# Nanobody substitutions against a Rhizobium/Agrobacterium acylphosphatase

The target was an acylphosphatase from the Rhizobium/Agrobacterium group, possibly a single domain of the protein. Its site centred on a helix and a neighbouring strand.

Target sequence: MQAQREIMVIHGRFDPAPFLAWIVRHARKLGLHNEIAHASGDRIELRTEGPDELLSALEMACLLGPIEAWIDTIDRNLVHEHACDPCSPAFSPPPKNAP

Starting nanobody (VHH): QVQLQESGGGLVQAGGSLRLSCAASGSGSIIVLADWDRQAPGKQRELVATIDYNGNADYADSVKGRFTISRDNAKNTVYLQMNSLKPEDTAVYYCNADIYVNGRVRPPYWGQGTQVTVSS

Here is the predicted structure of the unmutated complex.
């Protein structure tokens, strides 16, 4: 199953910590790889990777957001499909597991 | 530099209780999402409980009703209250967290683990 790499840029007015928690929780439930590359009260930049239908579900969760978030737009930008294996994982894997 | 410090593990008899703590250091850091995982000898690491900044919590079926995860945002600390402990709860318990600092959410930080041993 091919994963797509996208950059989602969320514009609006929000408190970063509560809204980031919303985003990270939904991305985890969807099994998406997700990195918050930038977060302020008016802009959040997500680097995400996963199946398109799950990325669209994450976008929907962000649009519906917590009651305190005011979302103006979400821009989705596909990053080159020629990405090899994840050359750099978006999240650090836990290193302590014994294989 | 942000670090996680676990505490509260120990030896307890079956039916007893323990409370684990996981505190994040660092001025300006905020725990966005935190997990307690556990790993028993010879077993795979498993997720025990999760909590986000907003207080939303989820639990593994094996601990639901017995364990309660909570957080104190002012202290940047997450707690795991473990009641009605069973020998099968014996494991090293690890805290890990996604932390917002300097406008970013960093990959999960991990603590070193705290041993919980439940005797029959």
């Amino acid at each position: 199953m091919q994963a797509q790499r996208e950059i989602m840029v969320i514009h609006g007015r929000f408190d970063p910590a509560p809204f980031l928690a919303w985003i990270v929780r939904h991305a985890r439930k969807l099994g998406l790889h997700n990195e918050i590359a930038h977060a302020s009260g008016d802009r959040i930049e997500l680097r995400t990777e996963g199946p398109d239908e799950l990325l669209s579900a994450l976008e929907m969760a962000c649009l519906l957001g917590p009651i305190e978030a005011w979302i103006d737009t979400i821009d989705r930008n596909l990053v080159h499909e020629h990405a090899c294996d994840p050359c750099s994982p978006a999240f650090s894997p836990p290193p302590k597991n014994a294989p | 530099q942000v670090q996680l410090q676990e505490s509260g593990g120990g030896l307890v008899q079956a039916g007893g209780s323990l409370r684990l703590s996981c505190a994040a250091s660092g001025s300006g850091s905020i725990i966005v999402l935190a997990d307690w995982d556990r790993q028993a000898p010879g077993k795979q690491r498993e997720l025990v409980a999760t909590i986000d900044y907003n207080g939303n919590a989820d639990y593994a079926d094996s601990v639901k009703g017995r364990f309660t995860i909570s957080r104190d945002n002012a202290k940047n600390t997450v707690y795991l209250q473990m009641n009605s402990l069973k020998p099968e709860d014996t494991a090293v318990y690890y805290c890990n967290a996604d932390i917002y600092v300097n406008g970013r959410v960093r990959p999960p930080y991990w603590g070193q683990g705290t041993q919980v041993t439940v005797s029959s």

The target helix offered a nonpolar patch from Pro16 to Val24, followed by Arg25 and Arg28, while the strand exposed backbone at Ile36 and Ala39. Numbering ran sequentially along each chain.

All structures and changes in binding came from computation, not experiment. Each mutant was built on and compared with the reference, the best design up to that point.

## V32I

V32I was predicted to stabilize the complex and became the reference. In CDR1, valine had touched target Leu20 and Ala21. Isoleucine also reached Ala17 and Val24, probably burying more of the nonpolar helix face.

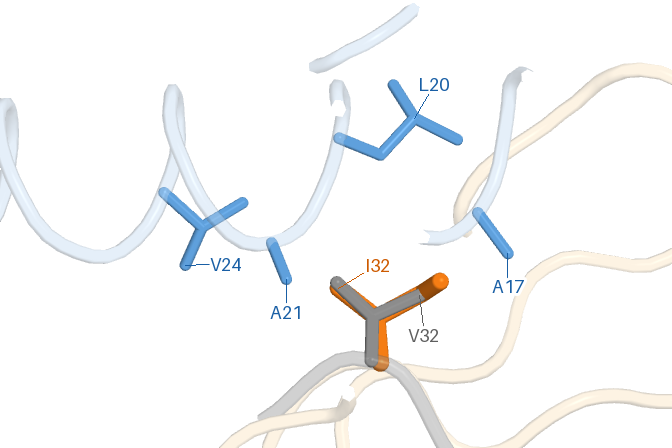
V32I beside target Ala17, Leu20, Ala21 and Val24, with the old side chain gray, the new one orange and target residues blue. Throughout, dashed lines are the polar contacts of just the one model drawn; only those that persist from model to model count as bonds in the text.

## Y100T and G103S

The predicted effect of Y100T with G103S was strongly negative, leaving no reliable binding mode. In CDR3, Tyr100 had covered target Pro16, Leu20 and Ala39, and both it and Gly103 had hydrogen-bonded to the Ala39 backbone. Threonine probably lacked tyrosine's reach, though serine may also have contributed.

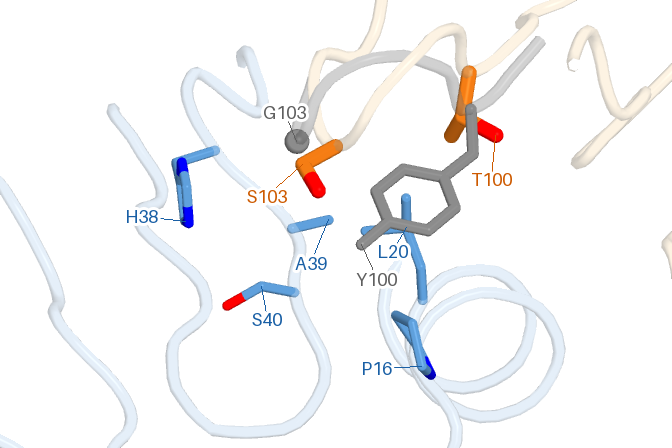
Y100T and G103S near target Pro16, Leu20 and Ala39.

## T50H, Y53F, N54F and R104Y

Together, T50H, Y53F, N54F and R104Y were predicted to destabilize the complex severely, and its geometry became uncertain. Binder Thr50 and Arg104 had only grazed the target. In CDR2, Tyr53 had rested on target Ala17 and Pro18, and Asn54 had hydrogen-bonded to the Pro18 backbone, which a phenylalanine side chain cannot do.

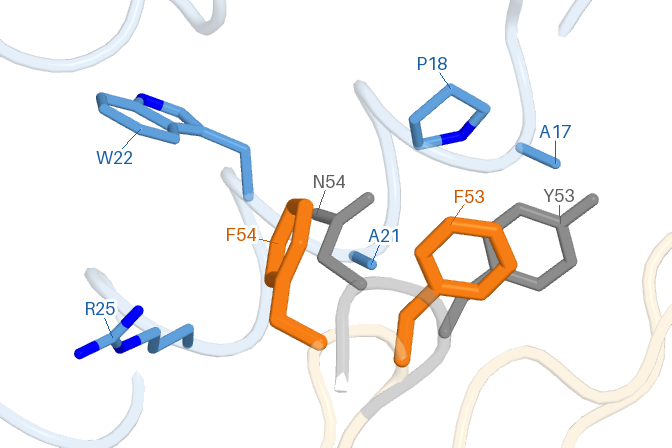
N54F and Y53F near target Ala17, Pro18 and Ala21.

## I32T, T50R, Y53F and G103S

Combining I32T, T50R, Y53F and G103S had a large negative predicted effect, with no dependable placement of the binder. Threonine brought a hydroxyl to the nonpolar patch that Ile32 had covered, and binder Arg50 risked repelling target Arg28. Neither explanation was tested alone.

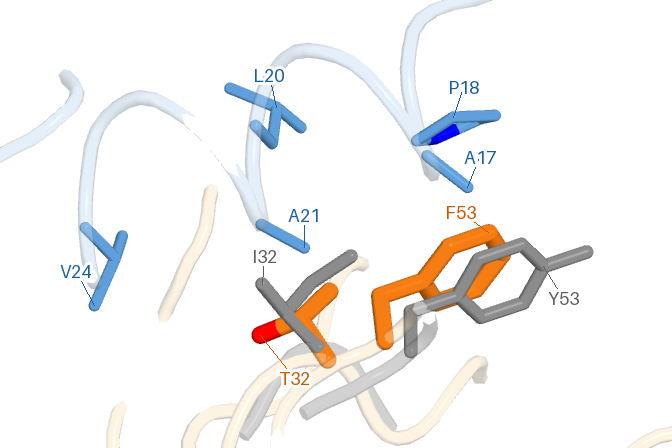
Y53F and I32T overlaid on the reference pose, near target Ala17, Pro18 and Leu20.

## D35S and Y53M

D35S with Y53M was predicted to destabilize the complex greatly, and no clear arrangement emerged. Serine could not reproduce binder Asp35's salt bridge to target Arg28, while methionine removed the ring lying against target Ala17 and Pro18. Either loss could have mattered.

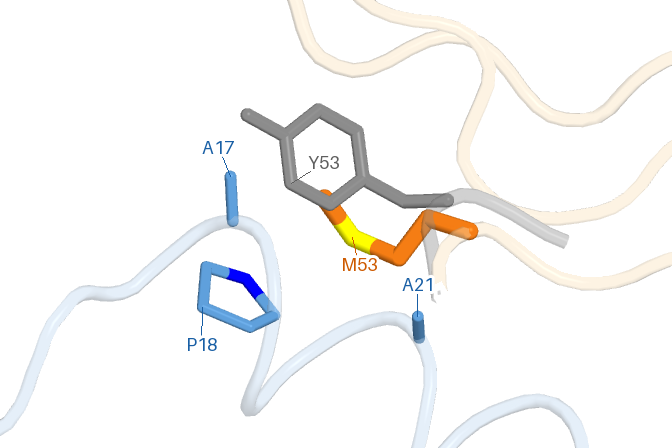
Y53M beside target Ala17, Pro18 and Ala21.

## G103L and P107G

For G103L with P107G, the predicted effect was positive, and the pair entered the reference. Leu103 kept glycine's backbone hydrogen bond to target Ala39, and binder position 107 made no persistent contact before or after. Framework Trp110 gained contact with target Pro95, but the contacts did not clearly explain the improvement.

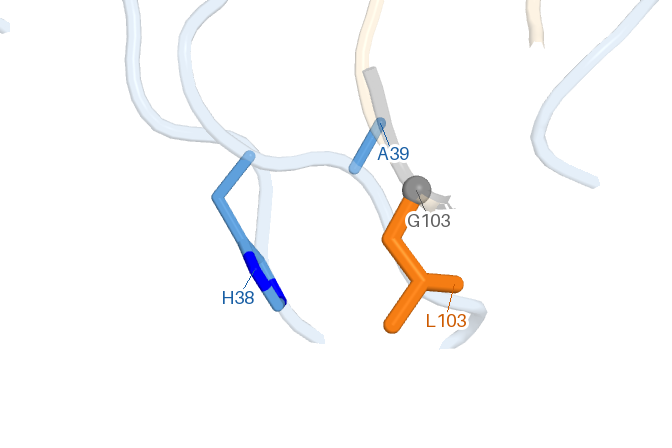
G103L beside target His38 and Ala39.

## I30K

I30K was predicted to leave stability essentially unchanged and was not kept. Isoleucine had rested against target Ala17, which lysine only brushed, suggesting that this CDR1 contact contributed little.

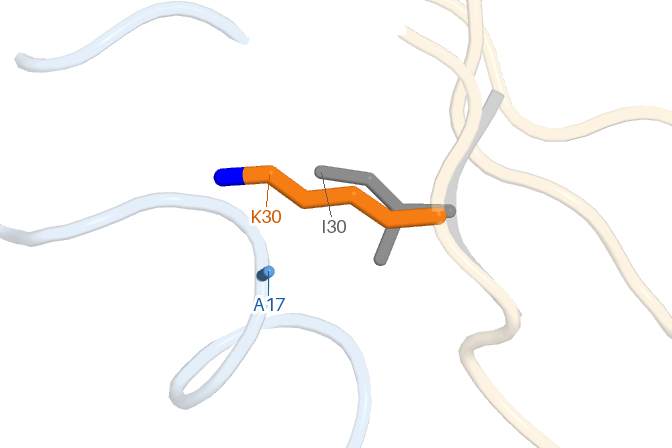
I30K beside target Ala17.

## L103F

The predicted effect of L103F was neutral, so leucine stayed. Phenylalanine preserved the backbone bond to target Ala39 and added packing on His38 and Ser40. The extra contact brought no evident benefit, perhaps because the backbone mattered more here.

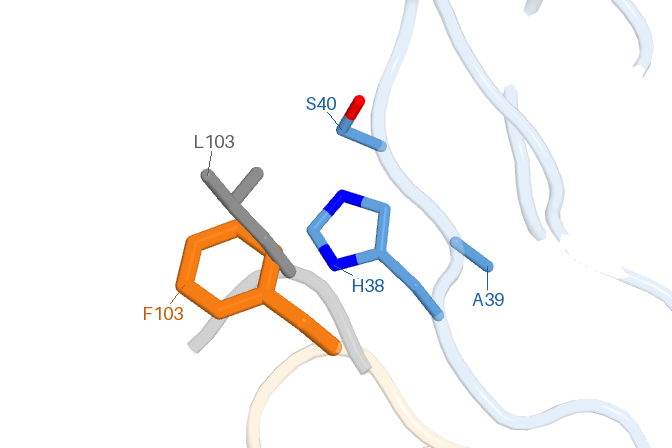
L103F beside target His38, Ala39 and Ser40.

## I32F and D35S

I32F with D35S was predicted to destabilize the complex. Phe32 retained target Leu20, Ala21 and Val24 but lost Ala17, and Ser35 gave up the salt bridge to target Arg28. The nanobody shifted, and its Ile30, Leu33 and Asp52 each lost a helix contact. Ring bulk, lost charge or both may have been responsible.

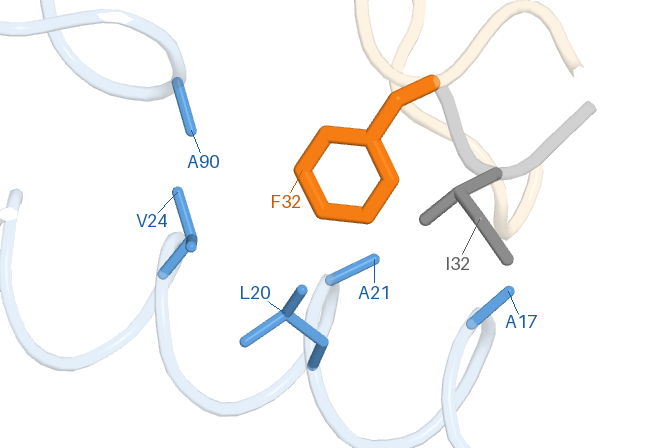
I32F near target Ala17, Leu20, Ala21 and Val24.

## Y53T, N56D, Y100R and L103P

A strongly negative effect was predicted for Y53T, N56D, Y100R and L103P, with no credible binding geometry. Both binder tyrosines had covered nonpolar helix residues, and Asn56 had touched target Arg25. Proline, lacking an amide hydrogen, may also have disrupted backbone pairing with target Ala39.

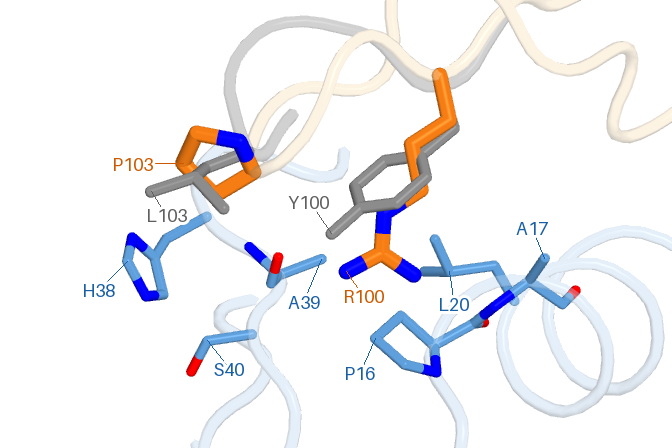
Y100R and L103P overlaid on the reference pose, near target Leu20, His38 and Ala39.

## Y53R

Y53R alone was predicted to destabilize the complex sharply. Arginine still touched target Ala17 and Pro18, but the nanobody moved and its Asp58 lost the salt bridge to target Arg25. A flexible, charged chain probably fitted this nonpolar spot less well than tyrosine.

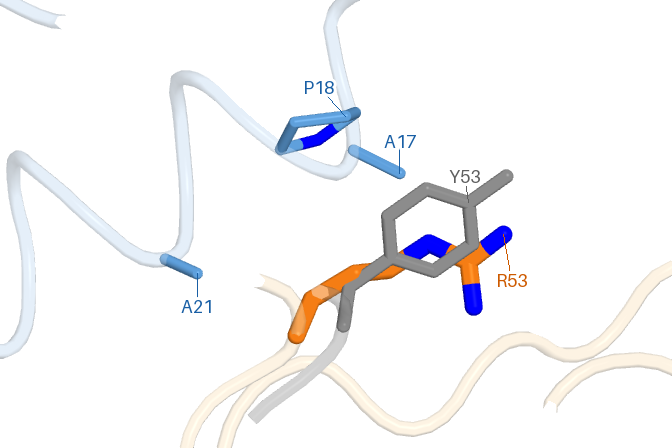
Y53R beside target Ala17, Pro18 and Ala21.

## D52M

D52M had a large negative predicted effect. Aspartate had touched target Ala21, and methionine extended to Trp22 and Arg25 as well. The longer side chain apparently displaced the nanobody: despite new contacts elsewhere, binder Asn54 lost its hydrogen bond to target Pro18, and binder Leu33 left target Arg28.

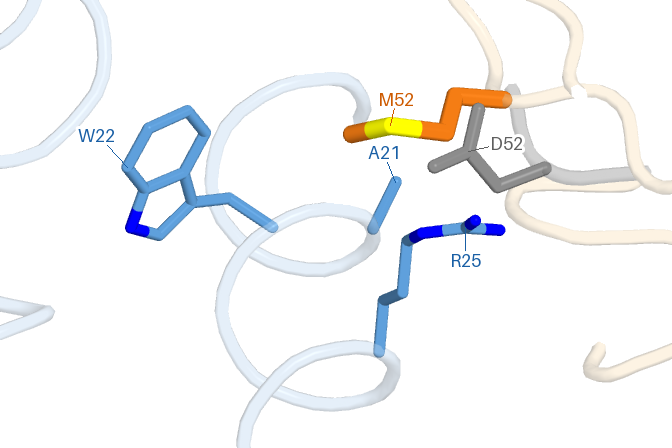
D52M beside target Ala21, Trp22 and Arg25.

## L33M, D98Y, V101I and N102D

The mutant carrying L33M, D98Y, V101I and N102D was predicted to stabilize the complex and became the reference. The binder repositioned, with Met33 adding target Arg25 to leucine's contacts with Val24 and Arg28. Where Asp98 had grazed target Val24, Tyr98 hydrogen-bonded to the backbone of target Ala90. Binder positions 101 and 102 still made no lasting contact. Greater reach at 33 and 98 may have helped, but no substitution was isolated.

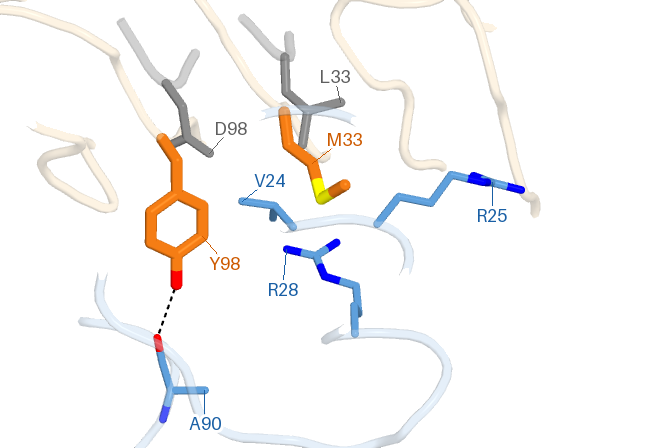
L33M and D98Y near target Val24, Arg25, Arg28 and Ala90.

## I32Y, N56W, Y100L and P108L

I32Y, N56W, Y100L and P108L were jointly predicted to destabilize the complex severely, leaving the binder's position unresolved. Large rings at 32 and 56 may have crowded the target helix, and Leu100 lacked a hydroxyl for target Ala39. Binder Pro108 had only skimmed target Ala90.

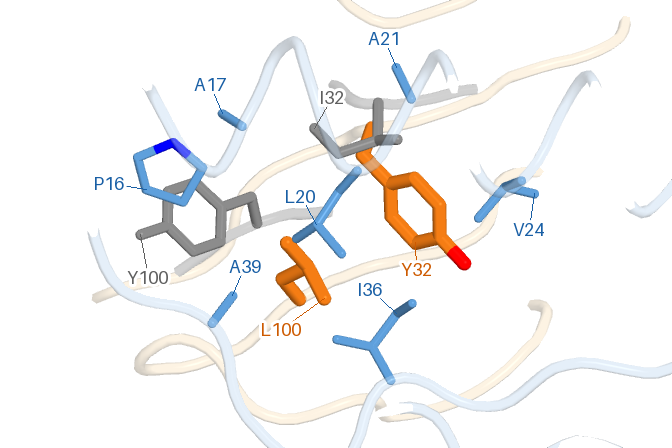
I32Y and Y100L near target Leu20, Ala21 and Ala39.

## Y53Q, A57V, R104H and P108V

With Y53Q, A57V, R104H and P108V, the predicted effect was strongly negative, and no trustworthy complex emerged. Of the replaced residues, only Tyr53 had made substantial contact, with target Ala17 and Pro18. Its loss was a plausible but unproven cause.

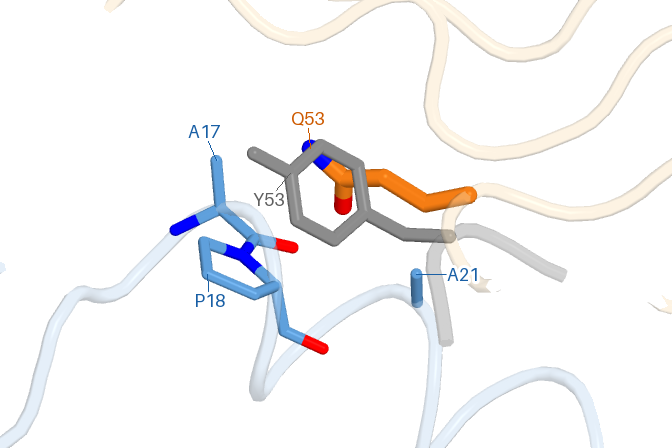
Y53Q beside target Ala17, Pro18 and Ala21.

## Y100I

By itself, Y100I was predicted to destabilize the complex drastically, leaving no well-defined binding mode. Tyrosine had linked the target's helix and strand, covering Pro16 and Leu20 while hydrogen-bonding to Ala39. Hydrophobicity alone was apparently insufficient, consistent with the other replacements here.

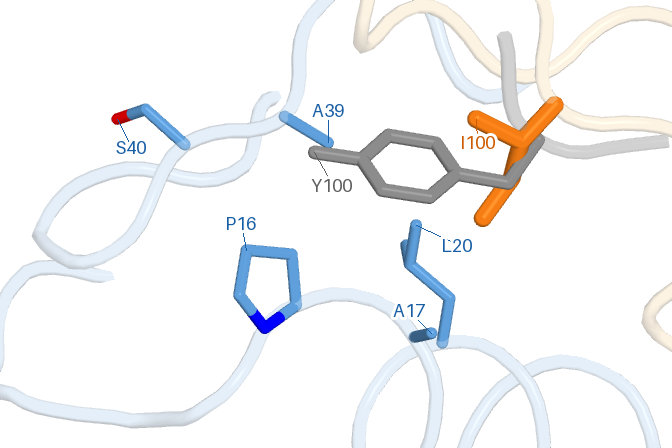
Y100I near target Pro16, Leu20 and Ala39.

## Y53W and N56S

Y53W with N56S produced a large negative predicted effect. Tryptophan retained target Ala17 and Pro18, but serine scarcely reached target Arg25. Binder Thr50 lost a hydrogen bond to target Arg28, and binder Asp58 its salt bridge to Arg25, suggesting a poorer CDR2 fit against the arginines.

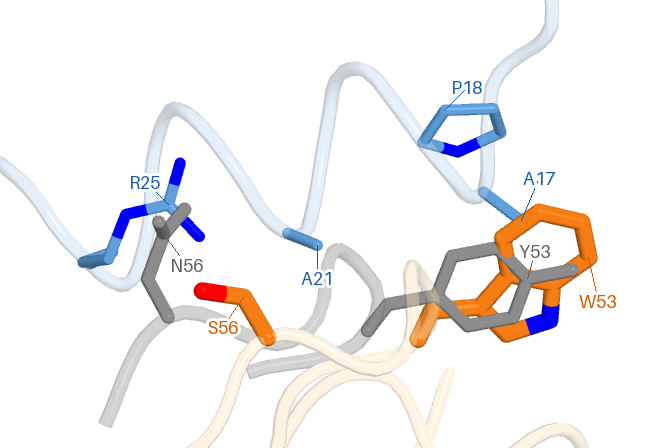
Y53W and N56S near target Ala17, Pro18 and Arg25.

## N54D, Y98R, Y100L and P108R

The combination of N54D, Y98R, Y100L and P108R was predicted to destabilize the complex greatly, with no convincing geometry. It replaced three side chains that had hydrogen-bonded to the target backbone, at Pro18, Ala90 and Ala39. Given Y100I, losing binder Tyr100 may have been enough.

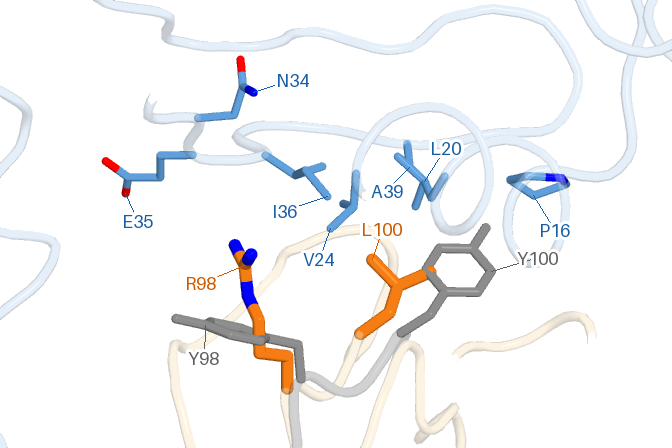
Y98R and Y100L near target Leu20, Val24 and Ala39.

## I32Y, D52E, Y53L and N56D

For I32Y, D52E, Y53L and N56D, the predicted effect was strongly negative, and the binder could not be placed reliably. All four original residues had lain against the target helix between Ala17 and Arg25. Larger side chains at 32 and 52 may have crowded Ala21, although their effects were inseparable from the others.

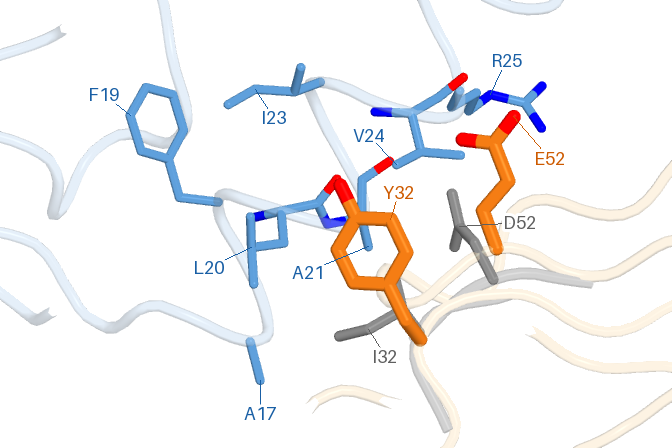
I32Y and D52E overlaid on the reference pose, near target Leu20, Ala21 and Arg25.

## The resulting design and the target's preferences

The best design carried V32I, L33M, D98Y, V101I, N102D, G103L and P107G. Its complex was predicted to be far more stable than the starting one, with a confidently modelled interface.

Final sequence: QVQLQESGGGLVQAGGSLRLSCAASGSGSIIIMADWDRQAPGKQRELVATIDYNGNADYADSVKGRFTISRDNAKNTVYLQMNSLKPEDTAVYYCNAYIYIDLRVRGPYWGQGTQVTVSS

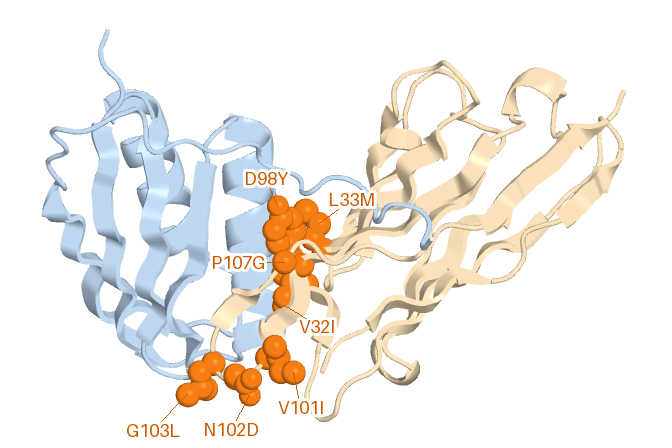
The whole final complex, with the target pale blue, the binder pale orange and side chains differing from the start as orange spheres.

On the target's nonpolar helix face, the predictions favored a medium-sized aliphatic side chain, Ile32, and tyrosines at binder positions 53 and 100. Beside target Ala21 they favored short Asp52, with Asn54 bonding to the target Pro18 backbone.

Target Arg25 and Arg28 were met by acidic Asp58 and Asp35, supported by Met33, Thr50 and Asn56. Along the strand, binder Leu103 and Val105 paired through their backbones with target Ala39 and Ile36, while binder Tyr98 reached target Ala90. Position 103 accepted leucine or phenylalanine, and position 30 tolerated lysine.

The predictions argued most clearly against replacing Tyr53 or Tyr100, or lengthening residue 52. Rings at 32 and removal of Asp35's charge also looked unfavorable, though they were only tested alongside other substitutions.